Researcher: The target is a putative acetyltransferase from Fructilactobacillus fructivorans.

Target sequence: MWKVKKFSQLTLDELFKIYQLRCEVFVVEQKITLQDIDDNDKKVWHLFLVDDDNQIICYGRIYEQTNYVTFGRIVVKRDHRGNHLGKNLVENIMNLIADKYPKKEIRIEAQKYVEDLYTSFNFVPTGGIFLEGGVEHIKMKHQPFIK

Starting minibinder: GIDFADLDFDKKSPEEVMAEFMEQMKEEFKNASPEEKKELMAESFKDFFELLEALRESGDFDFENFANKSSREFFKVMKELLFNN

Computed backbone of the complex, before any changes:
Amino acid sequence: MWKVKKFSQLTLDELFKIYQLRCEVFVVEQKITLQDIDDNDKKVWHLFLVDDDNQIICYGRIYEQTNYVTFGRIVVKRDHRGNHLGKNLVENIMNLIADKYPKKEIRIEAQKYVEDLYTSFNFVPTGGIFLEGGVEHIKMKHQPFIK
Amino acid sequence: GIDFADLDFDKKSPEEVMAEFMEQMKEEFKNASPEEKKELMAESFKDFFELLEALRESGDFDFENFANKSSREFFKVMKELLFNN
Repeated sequence: MWKVKKFSQLTLDELFKIYQLRCEVFVVEQKITLQDIDDNDKKVWHLFLVDDDNQIICYGRIYEQTNYVTFGRIVVKRDHRGNHLGKNLVENIMNLIADKYPKKEIRIEAQKYVEDLYTSFNFVPTGGIFLEGGVEHIKMKHQPFIK
Repeated sequence: GIDFADLDFDKKSPEEVMAEFMEQMKEEFKNASPEEKKELMAESFKDFFELLEALRESGDFDFENFANKSSREFFKVMKELLFNN
């Protein structure tokens, strides 16, 4: 069951499980950054999937900037991968953006290994490969849903 | 001059620093309302990983093993503080 909440709407249990999932993947598994949790968490839309065991198994965060919308912290729980959940997560993010920010360009900094997933959603590269936290990234953009 | 970045860490082991962090966190939660607990959780997670980064930079121990053990303990303590009144 997909949920979309601001920080103020999250329960204690939801916030704990979100942080647990993000840390398990980005800090423990990928070792990308110890600074995964930041003050942006208080201003983003938290989009997440809750399974039948009340576990959070997919997560992303979406927030508006002045001239664009962005998203990041995209994660699927390790033992739930291979079930198209990554694609479903991006579909739900794009639906949220189409609903909330249809006139804004989307800009992301994607990990290089998932570039093809975002290309399948009509994102295009806007720059070269760069390192962040020792991991290769690429900047990508998507035109507004309404021009 | 003195290298200010490592003074407190040179006086205490990583385990001692983390134990003090955990005790300080427990005290902050002691009288927190449910709404205050949500804010404290966000701050505590941020602070915990900032502390791990500072300890990683001090550099003279098996950081990966320490970070894994400390993270498991942090999640356990946090869960107790949030859900076991």

Modeller: Every structure and binding outcome here is a prediction from a modelled interface, not a measurement.

Researcher: In the binder, Met41 touches target Leu12, Leu15, Phe16 and Tyr19, and Lys79 touches target Phe16. What would you expect from M41Y with K79W?

Modeller: Expect roughly unchanged binding, so the starting design remains the parent, the best so far. The tyrosine loses target Leu12 but hydrogen bonds to the Phe16 backbone, while the tryptophan keeps the Phe16 contact. Gains and losses may cancel.

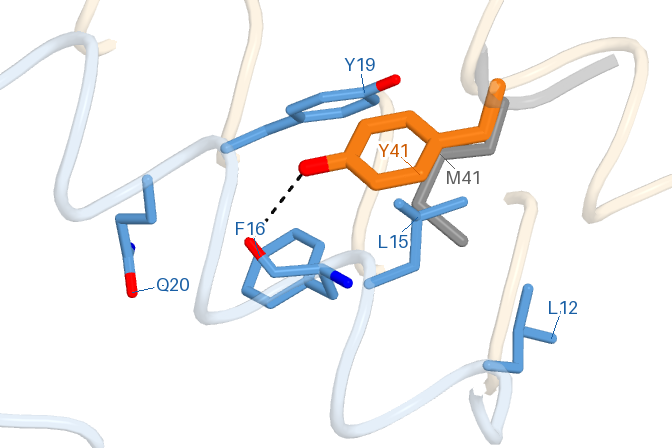
M41Y, with the old side chain gray, the new one orange, and target Leu12, Leu15, Phe16, Tyr19 and Gln20 blue. Dashes in these pictures mark polar contacts in a single prediction; some don't hold up in repeat predictions, and the text doesn't count them.

Researcher: Binder Phe45 lies against target Phe16, Tyr19, Cys23 and Ile37, and binder Glu53 against target Leu34. Would F45H with E53Y raise or lower binding?

Modeller: Neither, by prediction, and the parent stays. The histidine keeps only target Tyr19 and Ile37, and the tyrosine skims the target loop from Ile32 to Gln35. The contacts don't explain why the reduced packing is tolerated.

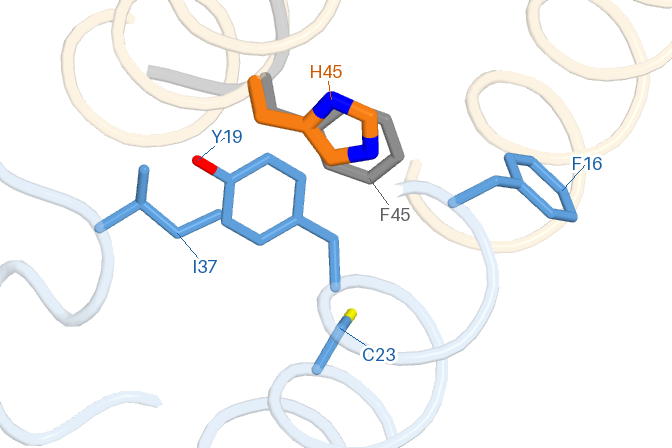
F45H beside target Phe16, Tyr19, Cys23 and Ile37.

Researcher: Binder Glu39 touches target Phe7 and forms a salt bridge with target Lys42, while binder Leu52 grazes target Leu34. After E39K and L52I, how well does the candidate bind?

Modeller: Less well, the prediction says, so both are dropped. Neither new side chain holds a lasting target contact. The lost charge pair or a beta-branched residue fitting poorly in the helix could matter, but this candidate cannot separate them.

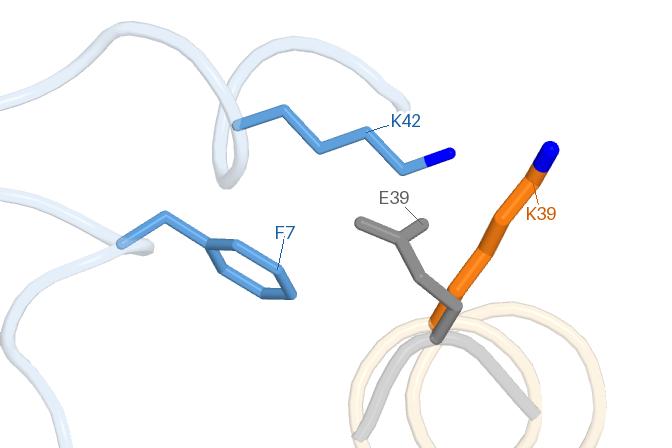
E39K with target Phe7 and Lys42.

Researcher: Binder Met78 meets target Phe16, and binder Phe83 covers target Leu12, Asp13 and Phe16. Evaluate M78L with F83Y: better, worse or equivalent?

Modeller: A worse binder in the model, so the parent stands. The leucine still meets target Phe16, while the tyrosine hydrogen bonds to Asp13 and leaves Leu12 and Phe16. Trading nonpolar packing for a polar bond may be costly, though either substitution could be responsible.

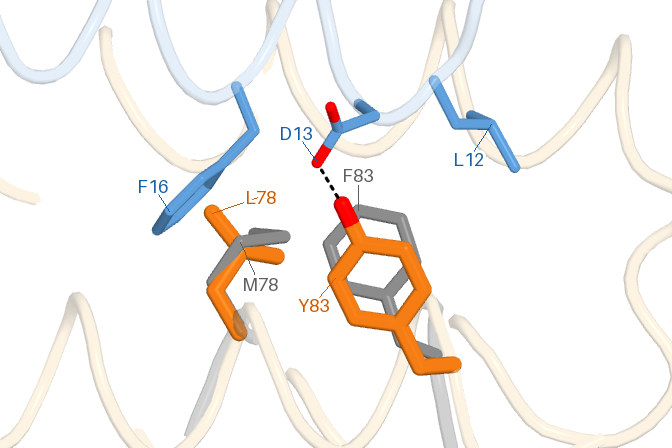
F83Y and M78L near target Leu12, Asp13 and Phe16.

Researcher: Binder Asn68, in the third helix, makes no consistent contact with the target. Should N68K be considered a gain-of-binding variant?

Modeller: Yes, it is predicted to gain binding and becomes the parent. The lysine makes no consistent contact either, and binder Phe49 loses target Ile37, so the contacts don't explain it. Lysine's greater helix propensity or its charge might contribute.

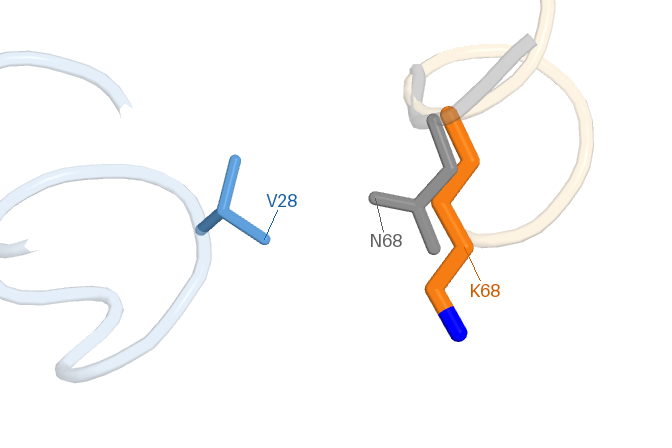
N68K with target Val28.

Researcher: Binder Phe49 now rests on target Cys23, Val27 and Leu34, and binder Lys79 only brushes target Phe16. What would you expect from F49I with K79E?

Modeller: Expect stronger binding, probably, and both carry forward. The isoleucine sits against target Val27, Gln35 and Ile37, and the glutamate against Phe16, although binder Lys46 loses its salt bridge to target Asp39. A compact hydrophobic residue may suit the loop better, but neither substitution earns the credit alone.

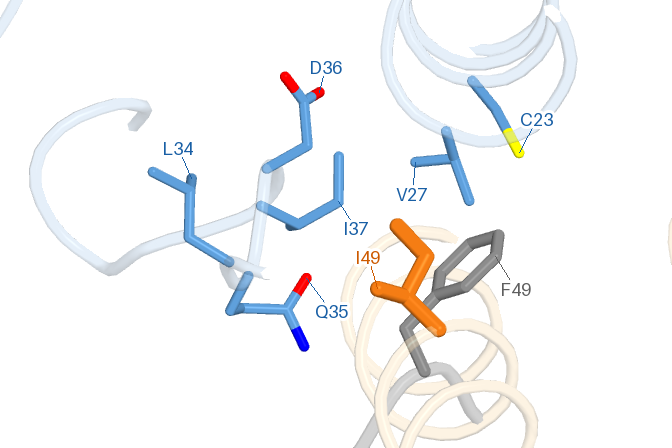
F49I among target Cys23, Val27, Leu34, Gln35 and Ile37.

Researcher: Binder Arg56 skims target Lys31, Ile32 and Thr33, and binder Phe75 lies along target Gln20, Cys23 and Glu24. Relative to the parent, would R56F with F75T raise or lower binding?

Modeller: Lower it, by a large predicted margin, so neither is kept. The new phenylalanine finds no stable partner, and the threonine only grazes target Phe16 and Gln20. Binder Phe45 also loses target Gln20 and Cys23. Threonine is probably too small to replace the ring against this helix, though R56F may share the cost.

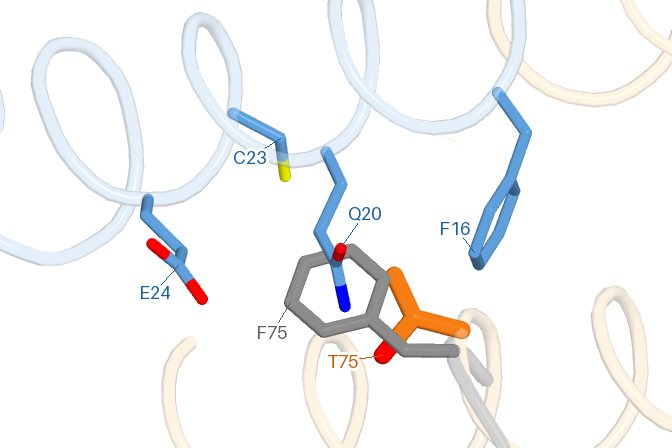
F75T facing target Phe16, Gln20, Cys23 and Glu24.

Researcher: Binder Lys46 contacts target Gln35 and Ile37, with a backbone hydrogen bond to Gln35, which binder Glu50 hardly reaches. How well does the candidate bind after K46R and E50R?

Modeller: About as well as before, by prediction, and the parent is retained. Both arginines repeat the contacts of the residues they replace, so the added positive charge seems to find no new partner.

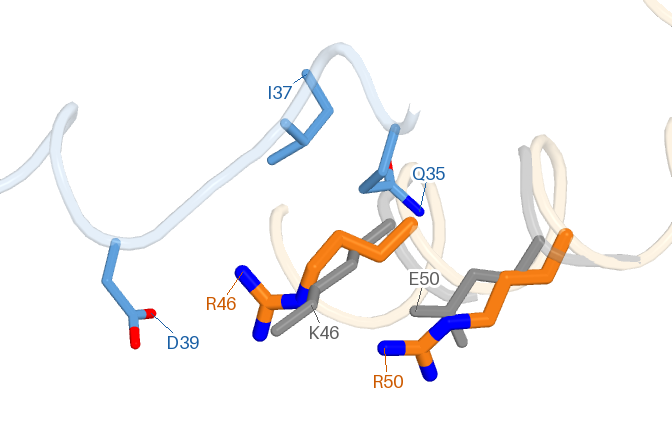
K46R and E50R near target Gln35, Ile37 and Asp39.

Researcher: Binder Lys37 touches target Leu12, and binder Met41 spans target Leu12, Leu15, Phe16 and Tyr19. Is K37L with M41I better, worse or equivalent?

Modeller: A better binder in the model, and the new parent. The leucine keeps target Leu12, while the isoleucine contacts only Leu15. Leucine may suit that nonpolar patch better than lysine, and isoleucine has less flexibility to lose than methionine, but their effects are mixed here.

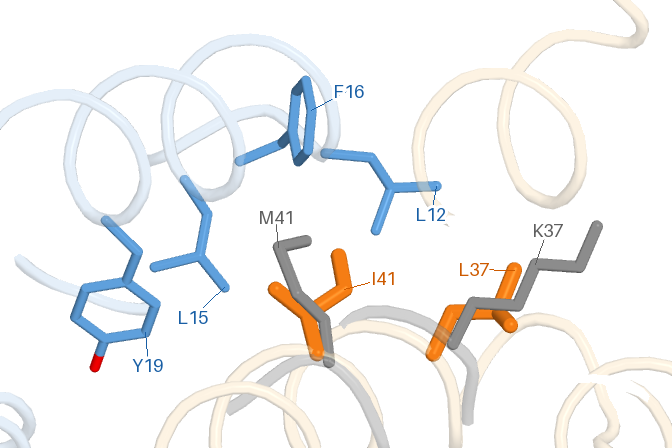
M41I and K37L against target Leu12, Leu15, Phe16 and Tyr19.

Researcher: Binder Ile41 touches target Leu15, and binder Phe75 still covers target Gln20, Cys23 and Glu24. Is I41M with F75T a gain-of-binding variant?

Modeller: No, it is predicted to lose binding and is set aside. The methionine regains target Leu12, Phe16 and Tyr19, but the threonine scarcely reaches Phe16 and Gln20. Binder Phe45 again loses target Gln20 and Cys23, suggesting that the missing ring supported it. Either substitution could contribute to the loss.

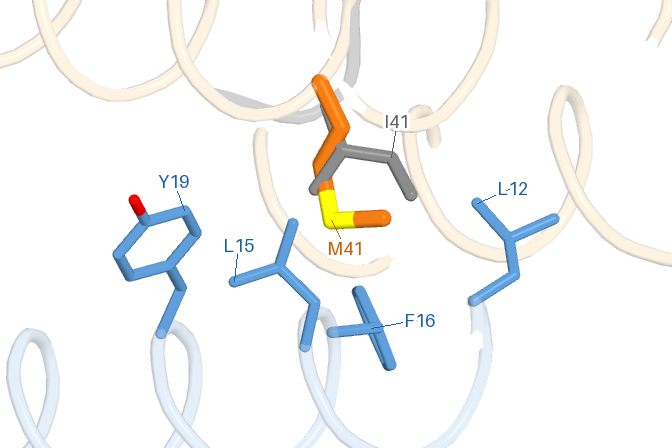
I41M with target Leu12, Leu15, Phe16 and Tyr19.

Researcher: Binder Ala42 meets target Tyr19, and binder Lys46 meets target Gln35 and Ile37. What would you expect from A42T with K46Q?

Modeller: Expect roughly unchanged binding, with no change of parent. The threonine hydrogen bonds to target Tyr19, and the glutamine keeps the old contacts while adding a bond to the Ile37 backbone. Such bonds may only repay the cost of taking polar groups out of water.

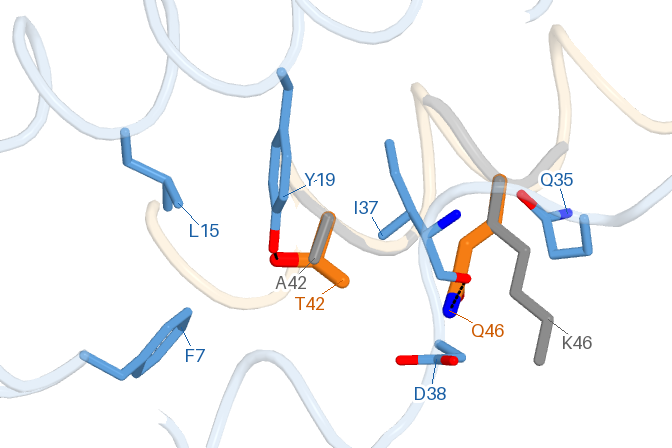
K46Q and A42T near target Phe7, Tyr19, Gln35 and Ile37.

Researcher: Binder Met18, in the first helix, has no regular target contact, while binder Ala42 touches target Tyr19. Would M18L with A42T raise or lower binding?

Modeller: Neither, most likely; predicted binding is similar and the parent stays. The leucine remains off the interface, and the threonine touches target Tyr19 without the hydrogen bond, which suggests that bond is marginal.

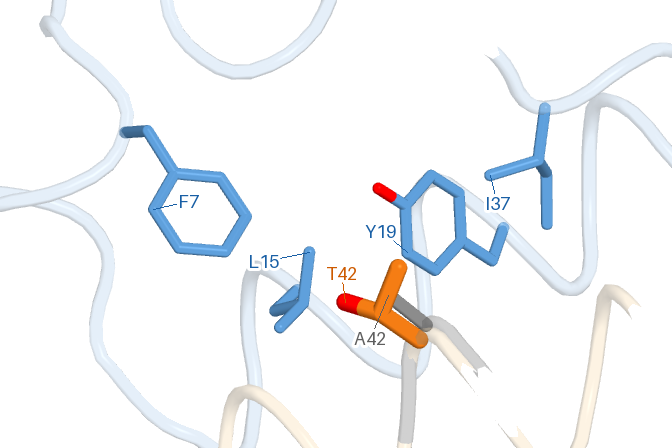
A42T among target Phe7, Leu15, Tyr19 and Ile37.

Researcher: Binder Glu39 still forms its salt bridge with target Lys42. After E39K alone, how well does the candidate bind?

Modeller: Probably about as well as before, in the model, and it is not adopted. The lysine has no settled target contact, so the bridge looks dispensable. That points toward L52I, or the combination, for the earlier loss, although the parent has changed since.

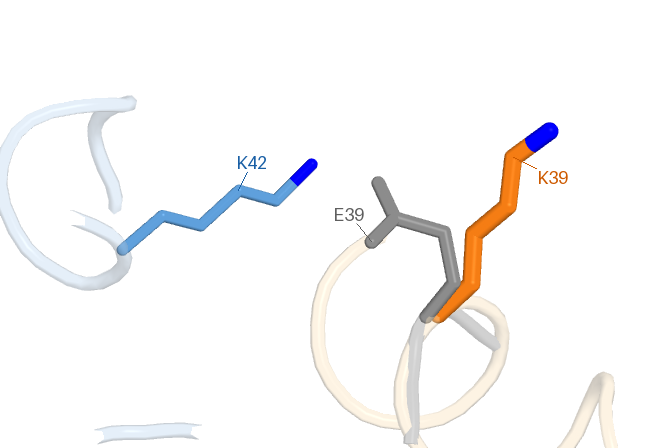
E39K opposite target Lys42.

Researcher: Evaluate A42T by itself, where the binder's alanine touches target Tyr19: better, worse or equivalent?

Modeller: Equivalent by prediction, so alanine stays. The threonine keeps that contact, and binder Ile41 picks up target Leu12. As in the paired candidates, there seems to be room for a slightly larger residue but no reward for it.

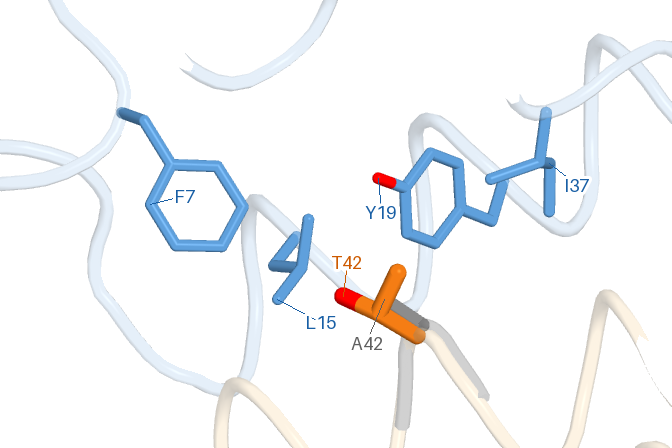
A42T beside target Phe7, Leu15, Tyr19 and Ile37.

Researcher: Binder Lys46 lies along target Gln35 and Ile37, and binder Glu53 touches target Thr33. Should K46Q with E53G count as a gain of binding?

Modeller: No, the computed effect is neutral, and the parent stands. The glutamine touches target Gln35 and hydrogen bonds to the backbone of Asp36 and Ile37, while the glycine hardly reaches Thr33. Binder Ile49 loses target Gln35 and Ile37, which may offset the new bonds.

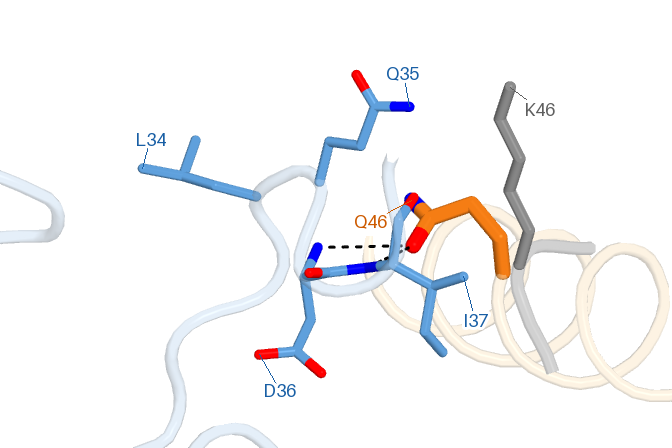
K46Q along target Leu34, Gln35, Asp36 and Ile37.

Researcher: What would you expect from E53G alone, replacing the binder glutamate that rests on target Thr33?

Modeller: Expect roughly unchanged binding, so glutamate remains. The glycine only brushes target Thr33, and binder Arg56 gains a hydrogen bond to the backbone of target Lys31. Either that compensates, or the glutamate contributes little.

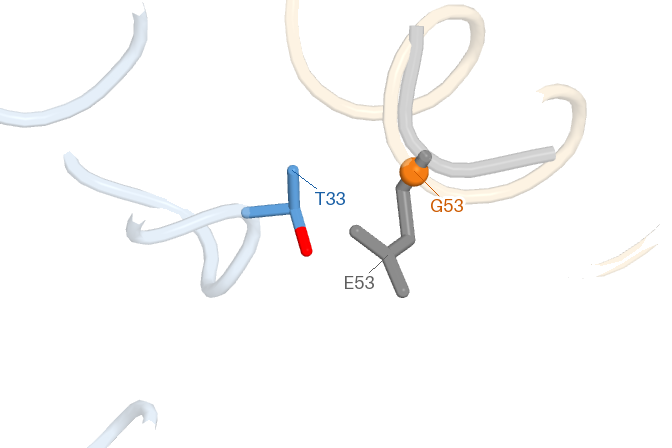
E53G next to target Thr33.

Researcher: Binder Ile41 contacts target Leu15. Relative to the parent, would I41M alone raise or lower binding?

Modeller: Lower it, the prediction says, so isoleucine is kept. The methionine reaches target Leu12, Leu15, Phe16 and Tyr19, yet binder Phe45 loses target Phe16 and Gln20, and binder Lys46 loses its backbone bond to target Gln35. Isoleucine may let these neighbours seat better. This isolates a benefit of isoleucine over methionine, and shows that a residue touching more of the target need not improve the whole interface.

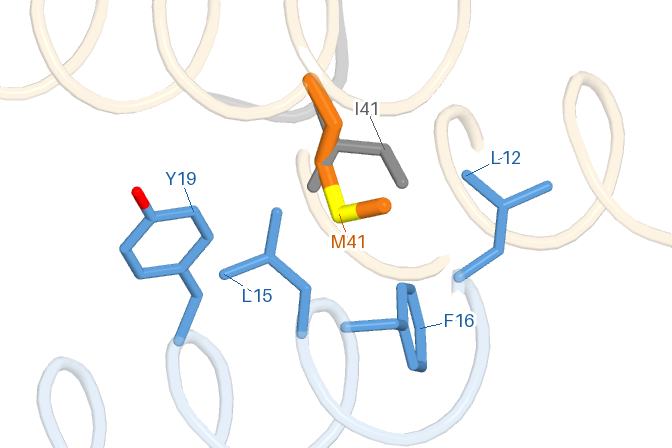
I41M amid target Leu12, Leu15, Phe16 and Tyr19.

Researcher: Which design is best overall?

Modeller: The one carrying K37L, M41I, F49I, N68K and K79E. It is predicted to bind far better than the starting design, and its interface is modelled with confidence.

Final sequence: GIDFADLDFDKKSPEEVMAEFMEQMKEEFKNASPEELKELIAESFKDFIELLEALRESGDFDFENFAKKSSREFFKVMEELLFNN

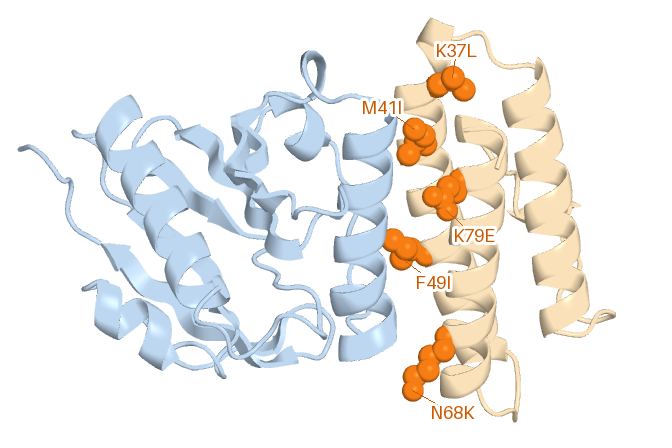
The final complex, with the target pale blue, the binder pale orange and the side chains that differ from the start as orange spheres.

Researcher: What does this target want from a binder?

Modeller: The predictions favor a largely nonpolar face, built from the binder's second and third helices, against the target helix that includes Leu12 through Val27. Binder Leu37, Ile41 and Ile49 offer branched aliphatic side chains to target Leu12, Leu15 and Val27 respectively, though only Ile41 is supported by a lone substitution. Binder Phe45 and Phe75 cover the region around target Gln20 and Cys23, and binder Phe83 covers target Leu12 and Asp13. The binder's Met78, Glu79 and Leu82 surround target Phe16.

Polar contacts line the edges. Binder Lys38 hydrogen bonds to the backbone of target Phe7, Ser8 and Leu10, and binder Glu64 pairs with target Lys31, although no candidate varies either. Lysine is favored over asparagine at binder position 68, despite having no lasting target contact. Binder positions 39, 42, 46 and 53 tolerate some change, but extra hydrogen bonds there bring no predicted gain.

The predictions argue against methionine at binder position 41. With the caution due to paired substitutions, they also disfavor L52I with E39K, M78L with F83Y, and especially shrinking binder Phe75 to threonine.